# Mutational analysis of a nanobody against a Tenacibaculum DUF3887 protein

The target is a DUF3887 domain-containing protein from Tenacibaculum.

Target sequence: MKVLYSSILVLFISFSVFSQSKEDYKSTLDLVKKAFNEKKSTLLHAKFDSKLQKELEAKAFAKSIDSLHDEKGNISTYELIMEDDKEKNYLVEFENGSMLIVLYLSPNGSISKFHIKDY

Starting nanobody, numbered sequentially: QVQLVESGGGLVQAGDSLRLACAASGITFSNYVMGWFRQAPGKEREYIARIYSSGDSTYYADSVKGRYTISRDNAKNTAYLQMNSLKPEDTANYYCAAVRYYSIMPEAEDYSYWGQGTQVTVSS

Here is the predicted structure of the unmutated complex.
Amino acid sequence: MKVLYSSILVLFISFSVFSQSKEDYKSTLDLVKKAFNEKKSTLLHAKFDSKLQKELEAKAFAKSIDSLHDEKGNISTYELIMEDDKEKNYLVEFENGSMLIVLYLSPNGSISKFHIKDY
Amino acid sequence: QVQLVESGGGLVQAGDSLRLACAASGITFSNYVMGWFRQAPGKEREYIARIYSSGDSTYYADSVKGRYTISRDNAKNTAYLQMNSLKPEDTANYYCAAVRYYSIMPEAEDYSYWGQGTQVTVSS
Repeated sequence: MKVLYSSILVLFISFSVFSQSKEDYKSTLDLVKKAFNEKKSTLLHAKFDSKLQKELEAKAFAKSIDSLHDEKGNISTYELIMEDDKEKNYLVEFENGSMLIVLYLSPNGSISKFHIKDY
Repeated sequence: QVQLVESGGGLVQAGDSLRLACAASGITFSNYVMGWFRQAPGKEREYIARIYSSGDSTYYADSVKGRYTISRDNAKNTAYLQMNSLKPEDTANYYCAAVRYYSIMPEAEDYSYWGQGTQVTVSS
């Protein structure tokens, strides 16, 4: 009885970790799209880890992202096109073209890598 | 065509100052993060400084902090690296590089455009 419950608990924890990681990336990309399209990029900045937040203040980040919105228009779709142990690359369609978003999440769900690059 | 052209390198004595410039063409300069890198013979390329498009946020490697100042003039499409209190170990080829301003803490691999380099030699 006790050994069986311990084995079941380990399986549930492992499944939850995989599900949480996948859900965290989807949730983060959905936040990117929403924050970008609504010009509320400070909400995206709040998901950055402390290292990234210190590197670029929320106001300066939001100003940069809002300028991109003026150039590219709204995000319509995103699709994962490449990944490894250190990052995920999403092809992101805007009204006025495509770009790459490079993203990595720490285990706690905070953003530890974020780039928007020409495609 | 995008071009980044470094200038201001040369031979100087230890303790001297130099100002490097990086003139950009073919991009909307204010949309880019500018970085400075250096590479001495037989050594790895070193990321030494960056400045975001607004000029409000900068980074310096510990090896140059307090001695180097990065700046930019968006009206002139130019980034600068003021190098003070130069040491022989600052001898290197210095490169500027550019990446879109939507990149936070870019690594060398993330930079899209690179200059040809300008040599700085510091003699003792």

All structures here are modeled, and every effect on binding is a prediction drawn from them.

## Contacts from CDR2 and CDR3

The first mutant is Y52R+R100L+Y102F. Binder Tyr52 contacts target Glu55 and Leu56, Arg100 pairs with target Glu71 and Asp118, and Tyr102 rests on target Leu68, Met99 and Ile116. Of the two, the parent sequence is by far the better predicted binder. The mutant has no reliable pose; losing the arginine's salt bridges is one possible cause.

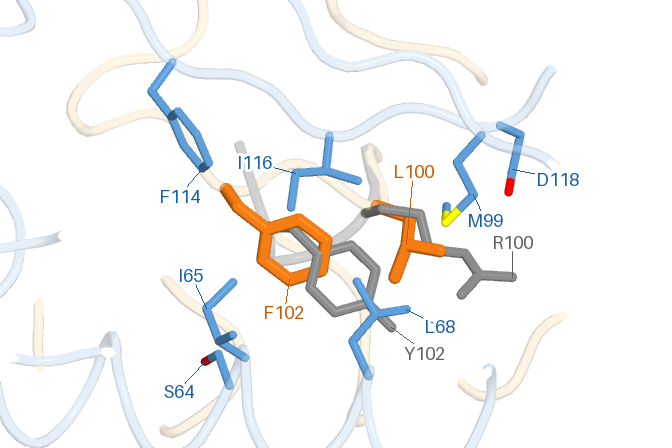
Y102F and R100L overlaid on the earlier pose near target Leu68, Met99 and Asp118, with old side chains gray, new ones orange and target residues blue. In every panel, a dashed line is a polar contact in that particular model; the text goes by what most predictions agree on, which may be fewer bonds.

R50F+Y102R+I104Y replaces Tyr102 again, along with Arg50, which pairs with target Glu55, and Ile104, which lies against target Phe48, Leu56 and Phe61. The predicted verdict is much worse binding. No credible pose emerges, but the mutant removes a salt bridge and brings charge and bulk to nonpolar contacts, any of which could be costly.

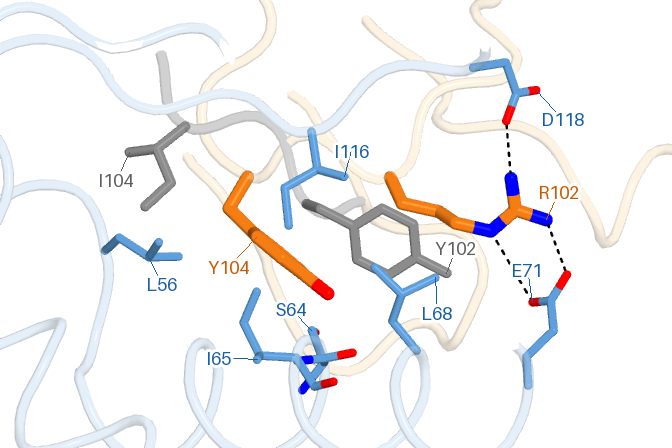
I104Y and Y102R with target Leu56, Leu68 and Ile116.

In S57H+Y101H+D110N, the original serine touches target Leu56, the tyrosine covers target Ser64 and Ser67, and the aspartate pairs with target Lys117. This mutant is predicted to bind less avidly than the parent sequence. Its placement is uncertain, though neutralizing Asp110 may contribute.

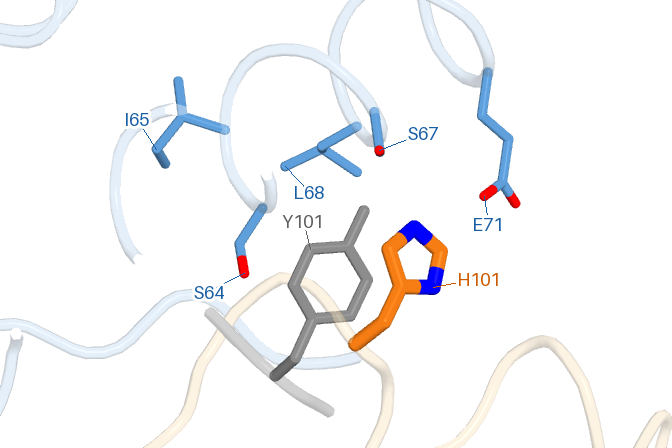
Y101H with target Ser64, Ser67 and Leu68.

## CDR3 along the target strand

S103T alters a CDR3 serine that only grazes the strand at target His115, Ile116 and Lys117. The mutant is predicted to outbind the parent sequence by a wide margin, and replaces it. Thr103 packs against target Lys117 and the pose shifts: binder Ile104 now hydrogen-bonds backbone to backbone with target Ile116, and binder Asp56 pairs with target Lys63. Threonine's branched side chain favors extended backbones and may help align CDR3 with the strand.

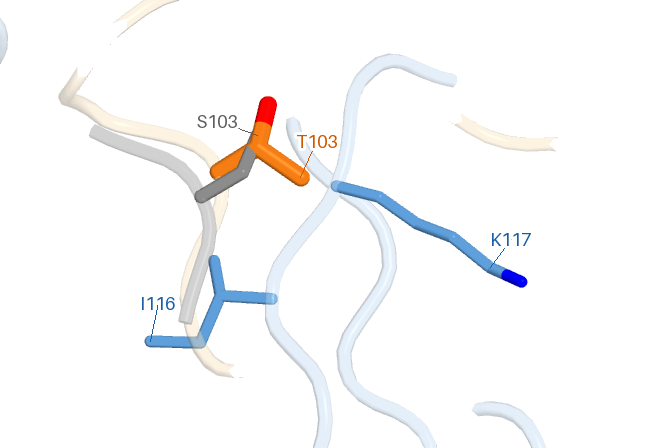
S103T beside target Ile116 and Lys117, with the old binder overlaid on the new pose.

Y102F+T103S reverses that mutation and removes the hydroxyl of Tyr102, now lying against target Leu68, Glu71, Met99 and Asp118. By the model's reckoning, this is a far weaker binder. The pose moves, with Phe102 reaching target Ser64 and Ile65, Ser103 resting on target His115, and the backbone bond to target Ile116 lost. This fits a positioning role for Thr103, although the mutations are not separated here.

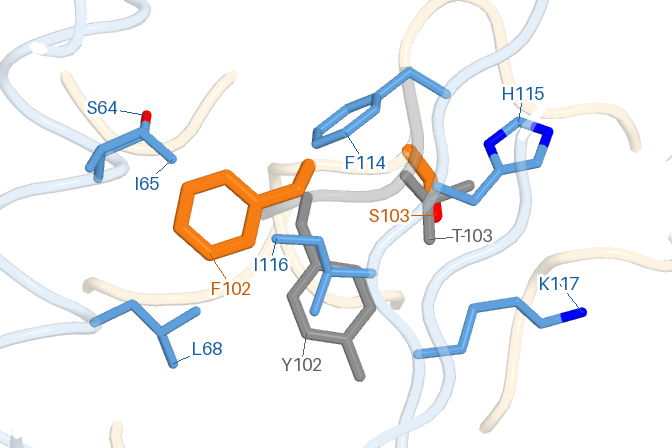
Y102F and T103S near target Leu68, His115 and Ile116, with the old binder overlaid on the new pose.

I104G removes a side chain that contacts target Phe61, Ser64 and Ile116. The parent sequence is much the better binder of the two in the model. Glycine scarcely touches the target, the pose shifts, and the backbone bond to target Ile116 disappears. Lost hydrophobic packing and added flexibility probably both matter.

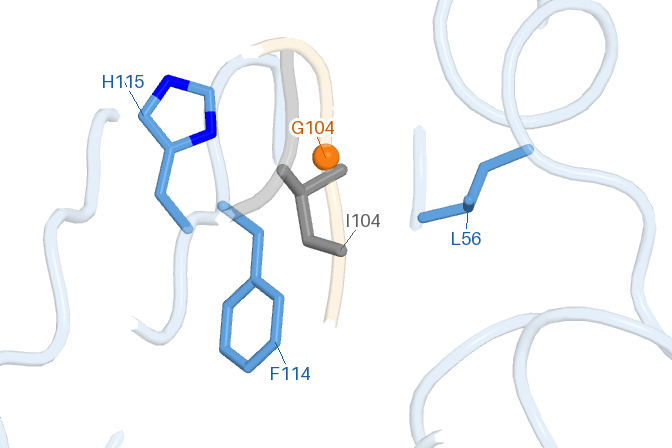
I104G near target Leu56, Phe114 and His115, with the old binder overlaid on the new pose.

D56Q+E107T+D110Y replaces acidic residues: Asp56 pairs with target Lys63, and Glu107 and Asp110 with target Lys117. The computed verdict is sharply worsened binding. No dependable pose results, plausibly because these lysines lose charged partners together.

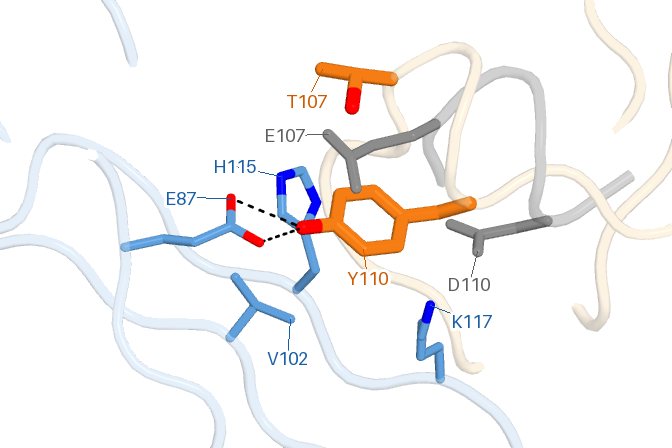
D110Y and E107T with target His115 and Lys117.

## The hydrophobic patch and neighboring helices

In T58A+Y101E+M105F, the original threonine brushes target Glu55, the tyrosine contacts target Ser67 and Glu71, and the methionine lies on target Phe48 and Leu56. The mutant is predicted to bind more avidly, and becomes the parent sequence. Phe105 extends the packing to target Leu52, Glu55 and Phe114, Glu101 touches target Ser64, and Ala58 remains peripheral. Better filling of the hydrophobic patch is a reasonable explanation, but no mutant isolates it.

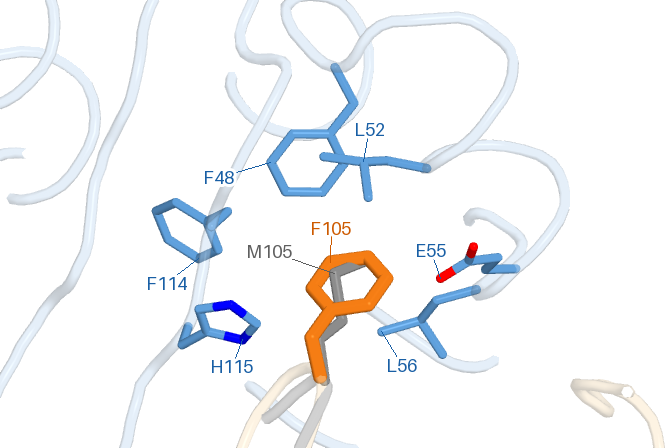
M105F among target Phe48, Leu52, Leu56 and Phe114.

Y52D+S53H+S54N changes CDR2, where Tyr52 rests on target Leu56, Ser53 hydrogen-bonds to target Lys63, and Ser54 skims target Ala60 and Lys63. The mutant is predicted to roughly match the parent sequence, which is retained. The new residues make little contact, but binder Asp56 pairs with target Lys63, perhaps offsetting the losses.

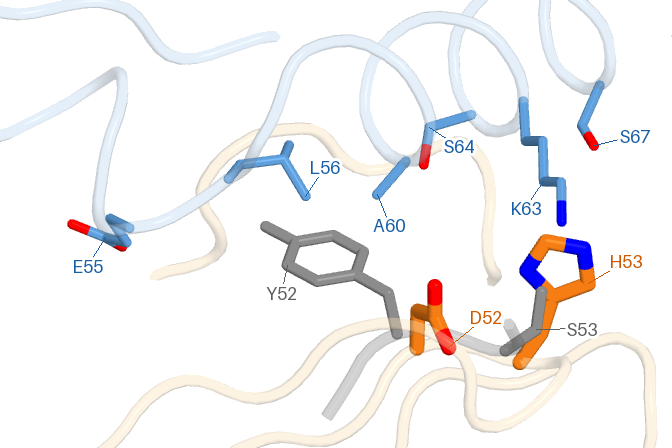
Y52D and S53H near target Leu56, Ala60 and Ser67.

S57G+Y102F removes the hydroxyls that accompany two contacts: Ser57 touches target Leu56 and bonds to the backbone of target Glu57, while Tyr102 bonds to target Asp118. The model rates this mutant about as good a binder as the parent sequence, which stays. Gly57 hardly reaches the target, and Phe102 still packs on target Leu68, Glu71 and Met99. Both hydrogen bonds appear dispensable.

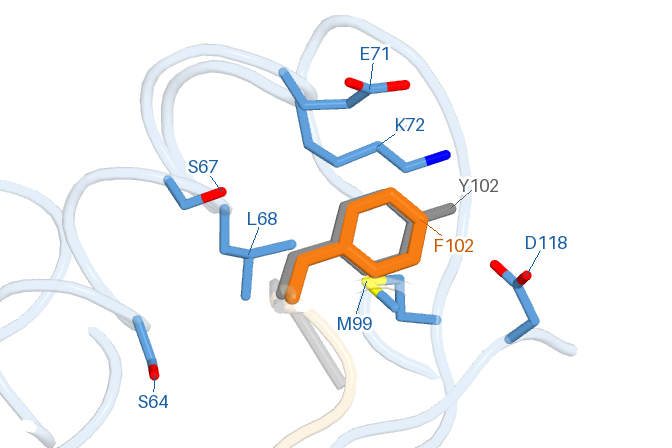
Y102F with target Leu68, Met99 and Asp118, in the S57G+Y102F mutant.

I104W enlarges the residue seated among target Phe61, Ser64, Phe114 and Ile116. Between the two, predictions strongly favor the parent sequence as the binder. Tryptophan reaches further, to target Ile65 and Leu68, but its backbone bonds to target His115 instead of Ile116. Taken with the glycine result, this suggests that the site needs a moderately sized side chain that preserves the strand pairing.

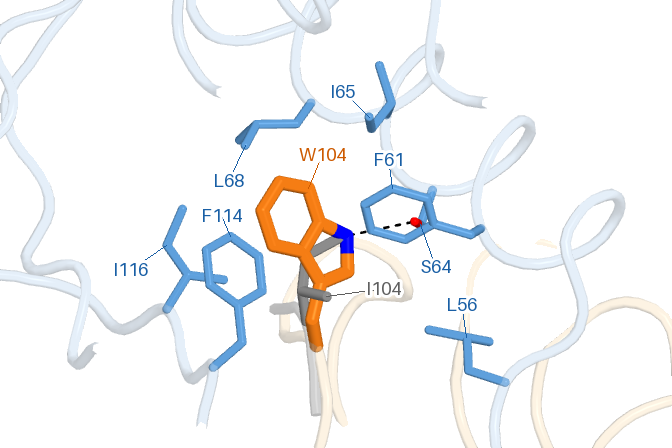
I104W among target Phe61, Ile65, Leu68 and Ile116.

Y102F alone removes the hydroxyl bonded to target Asp118. The modeled verdict is essentially steady binding, and the parent sequence stands. The ring keeps its place on target Leu68, Glu71 and Met99, so packing seems to be what matters here. The earlier setback with Y102F+T103S therefore more probably reflects the loss of threonine.

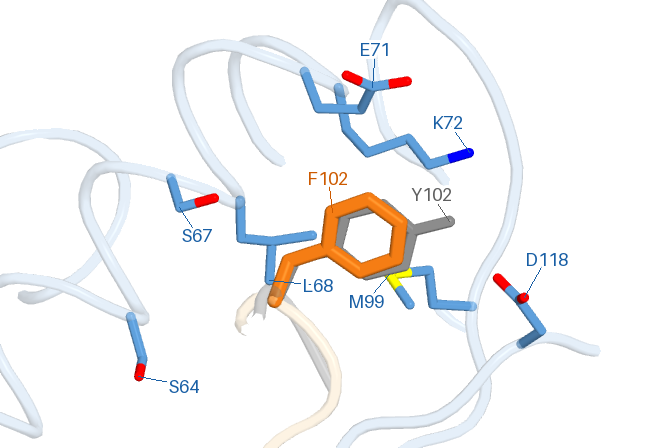
Y102F with target Leu68, Glu71, Met99 and Asp118.

## Flanking residues in CDR2 and CDR3

S57K+Y59L+Y102F adds two CDR2 mutations, at the serine contacting target Leu56 and Glu57 and the tyrosine lying on target Glu55. This mutant is expected to bind far less avidly than the parent sequence. Lys57 forms a salt bridge with target Glu57, and Leu59 still touches target Glu55. Since Y102F alone is predicted to be neutral, the CDR2 mutations are implicated, although their contacts do not explain the loss.

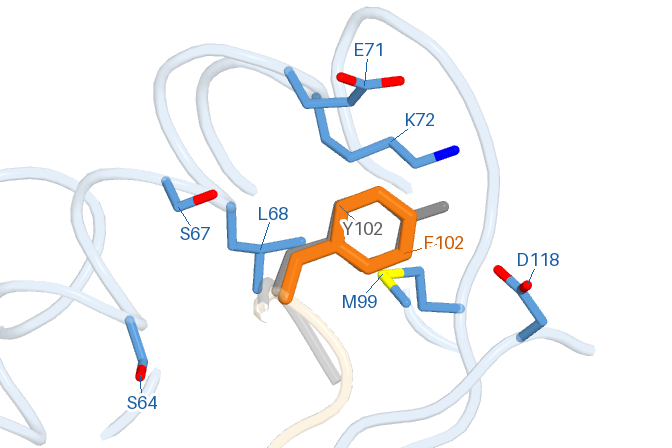
Y102F with target Leu68, Glu71 and Met99, in the S57K+Y59L+Y102F mutant.

Y102F+F105Y+E107Y instead combines that mutation with changes to Phe105, in the hydrophobic patch, and Glu107, which contacts target His115 and Lys117. The mutant is predicted to underperform the parent sequence. Tyr105 keeps the packing and bonds to the backbone of target Leu52, but binder positions 107 and 109 both lose salt bridges to target Lys117. Either that loss or burial of the new hydroxyl could be responsible.

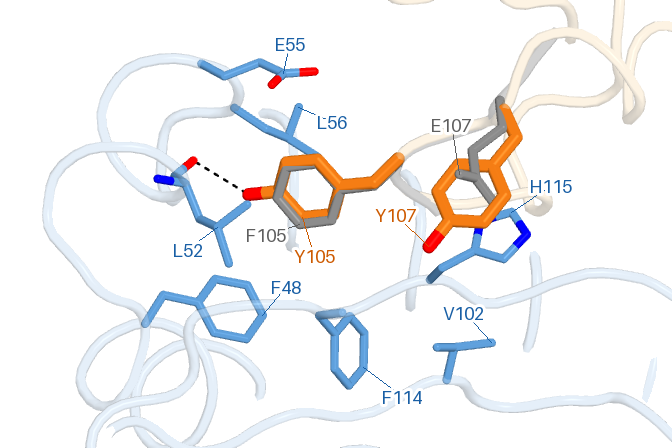
F105Y and E107Y near target Phe48, Leu52 and His115.

Y59A+F105H+E107P replaces the rings lying on target Glu55 and the hydrophobic patch, together with the glutamate paired with target Lys117. By the model's estimate, it is a much weaker binder. No pose can be trusted, but histidine is polar for this patch, and proline removes a charge while constraining the backbone.

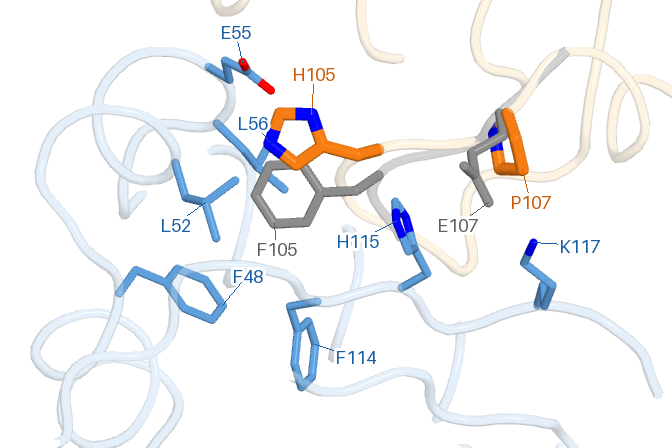
F105H and E107P overlaid on the earlier pose near target Phe48, Phe114 and Lys117.

S54L+Y111F changes a serine at the fringe of target Ala60 and Lys63, and a tyrosine with no persistent target contact. Of the two sequences, the mutant is the better predicted binder, and it is carried forward. Leu54 packs on target Lys59, Ala60 and Lys63, and binder Glu101 gains a salt bridge with that last lysine. Leucine probably suits alanine and the lysines' nonpolar stems, though an indirect contribution from Phe111, still off the interface, cannot be excluded.

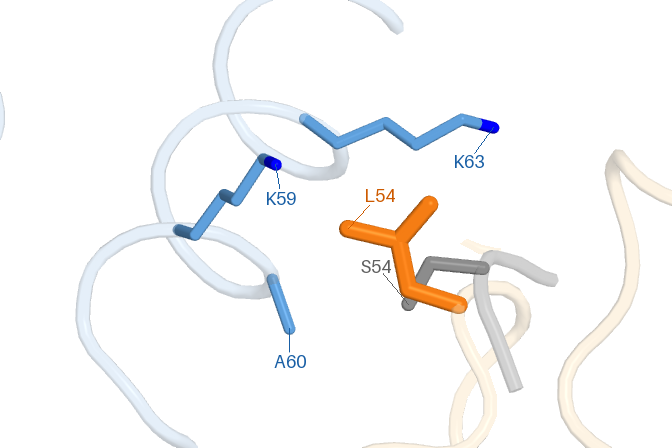
S54L against target Lys59, Ala60 and Lys63.

## Requirements of the target surface

The best design carries S54L+T58A+Y101E+S103T+M105F+Y111F. It has a confidently modeled interface and is predicted to bind far better than the starting nanobody.

Final sequence: QVQLVESGGGLVQAGDSLRLACAASGITFSNYVMGWFRQAPGKEREYIARIYSLGDSAYYADSVKGRYTISRDNAKNTAYLQMNSLKPEDTANYYCAAVREYTIFPEAEDFSYWGQGTQVTVSS

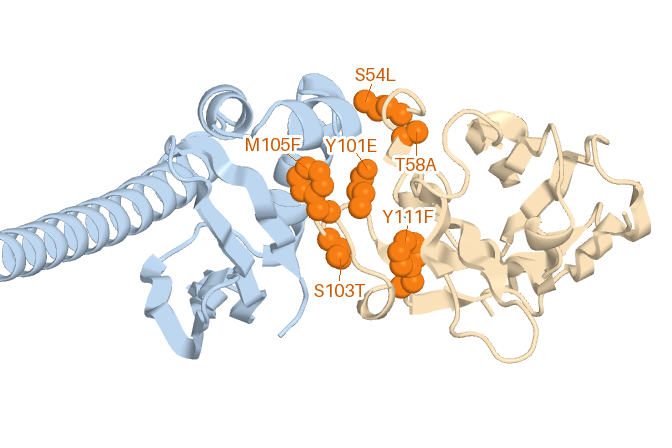
The final complex, with the target pale blue, the binder pale orange and side chains that differ from the start as orange spheres.

The predictions favor a binder whose CDR3 pairs with the target strand at His115 and Ile116 and fills the adjacent hydrophobic surface. The clearest preferences are threonine at binder position 103 and isoleucine at 104. Position 102 accepts either tyrosine or phenylalanine against target Leu68 and Met99. With less direct support, phenylalanine suits position 105, against target Phe48, Leu52, Leu56 and Phe114, and leucine suits position 54.

Around this core, the favored design matches charges: binder Arg50 with target Glu55, Arg100 with target Glu71, Glu101 with target Lys63, and Glu107, Glu109 and Asp110 with target Lys117. The predictions argue against glycine or tryptophan at 104 and, from combined mutations only, against polar rings at 105, removal of the acids around target Lys117, or lysine at 57 together with leucine at 59. Additional contacts alone do not ensure better predicted binding, particularly when the strand pairing is disturbed.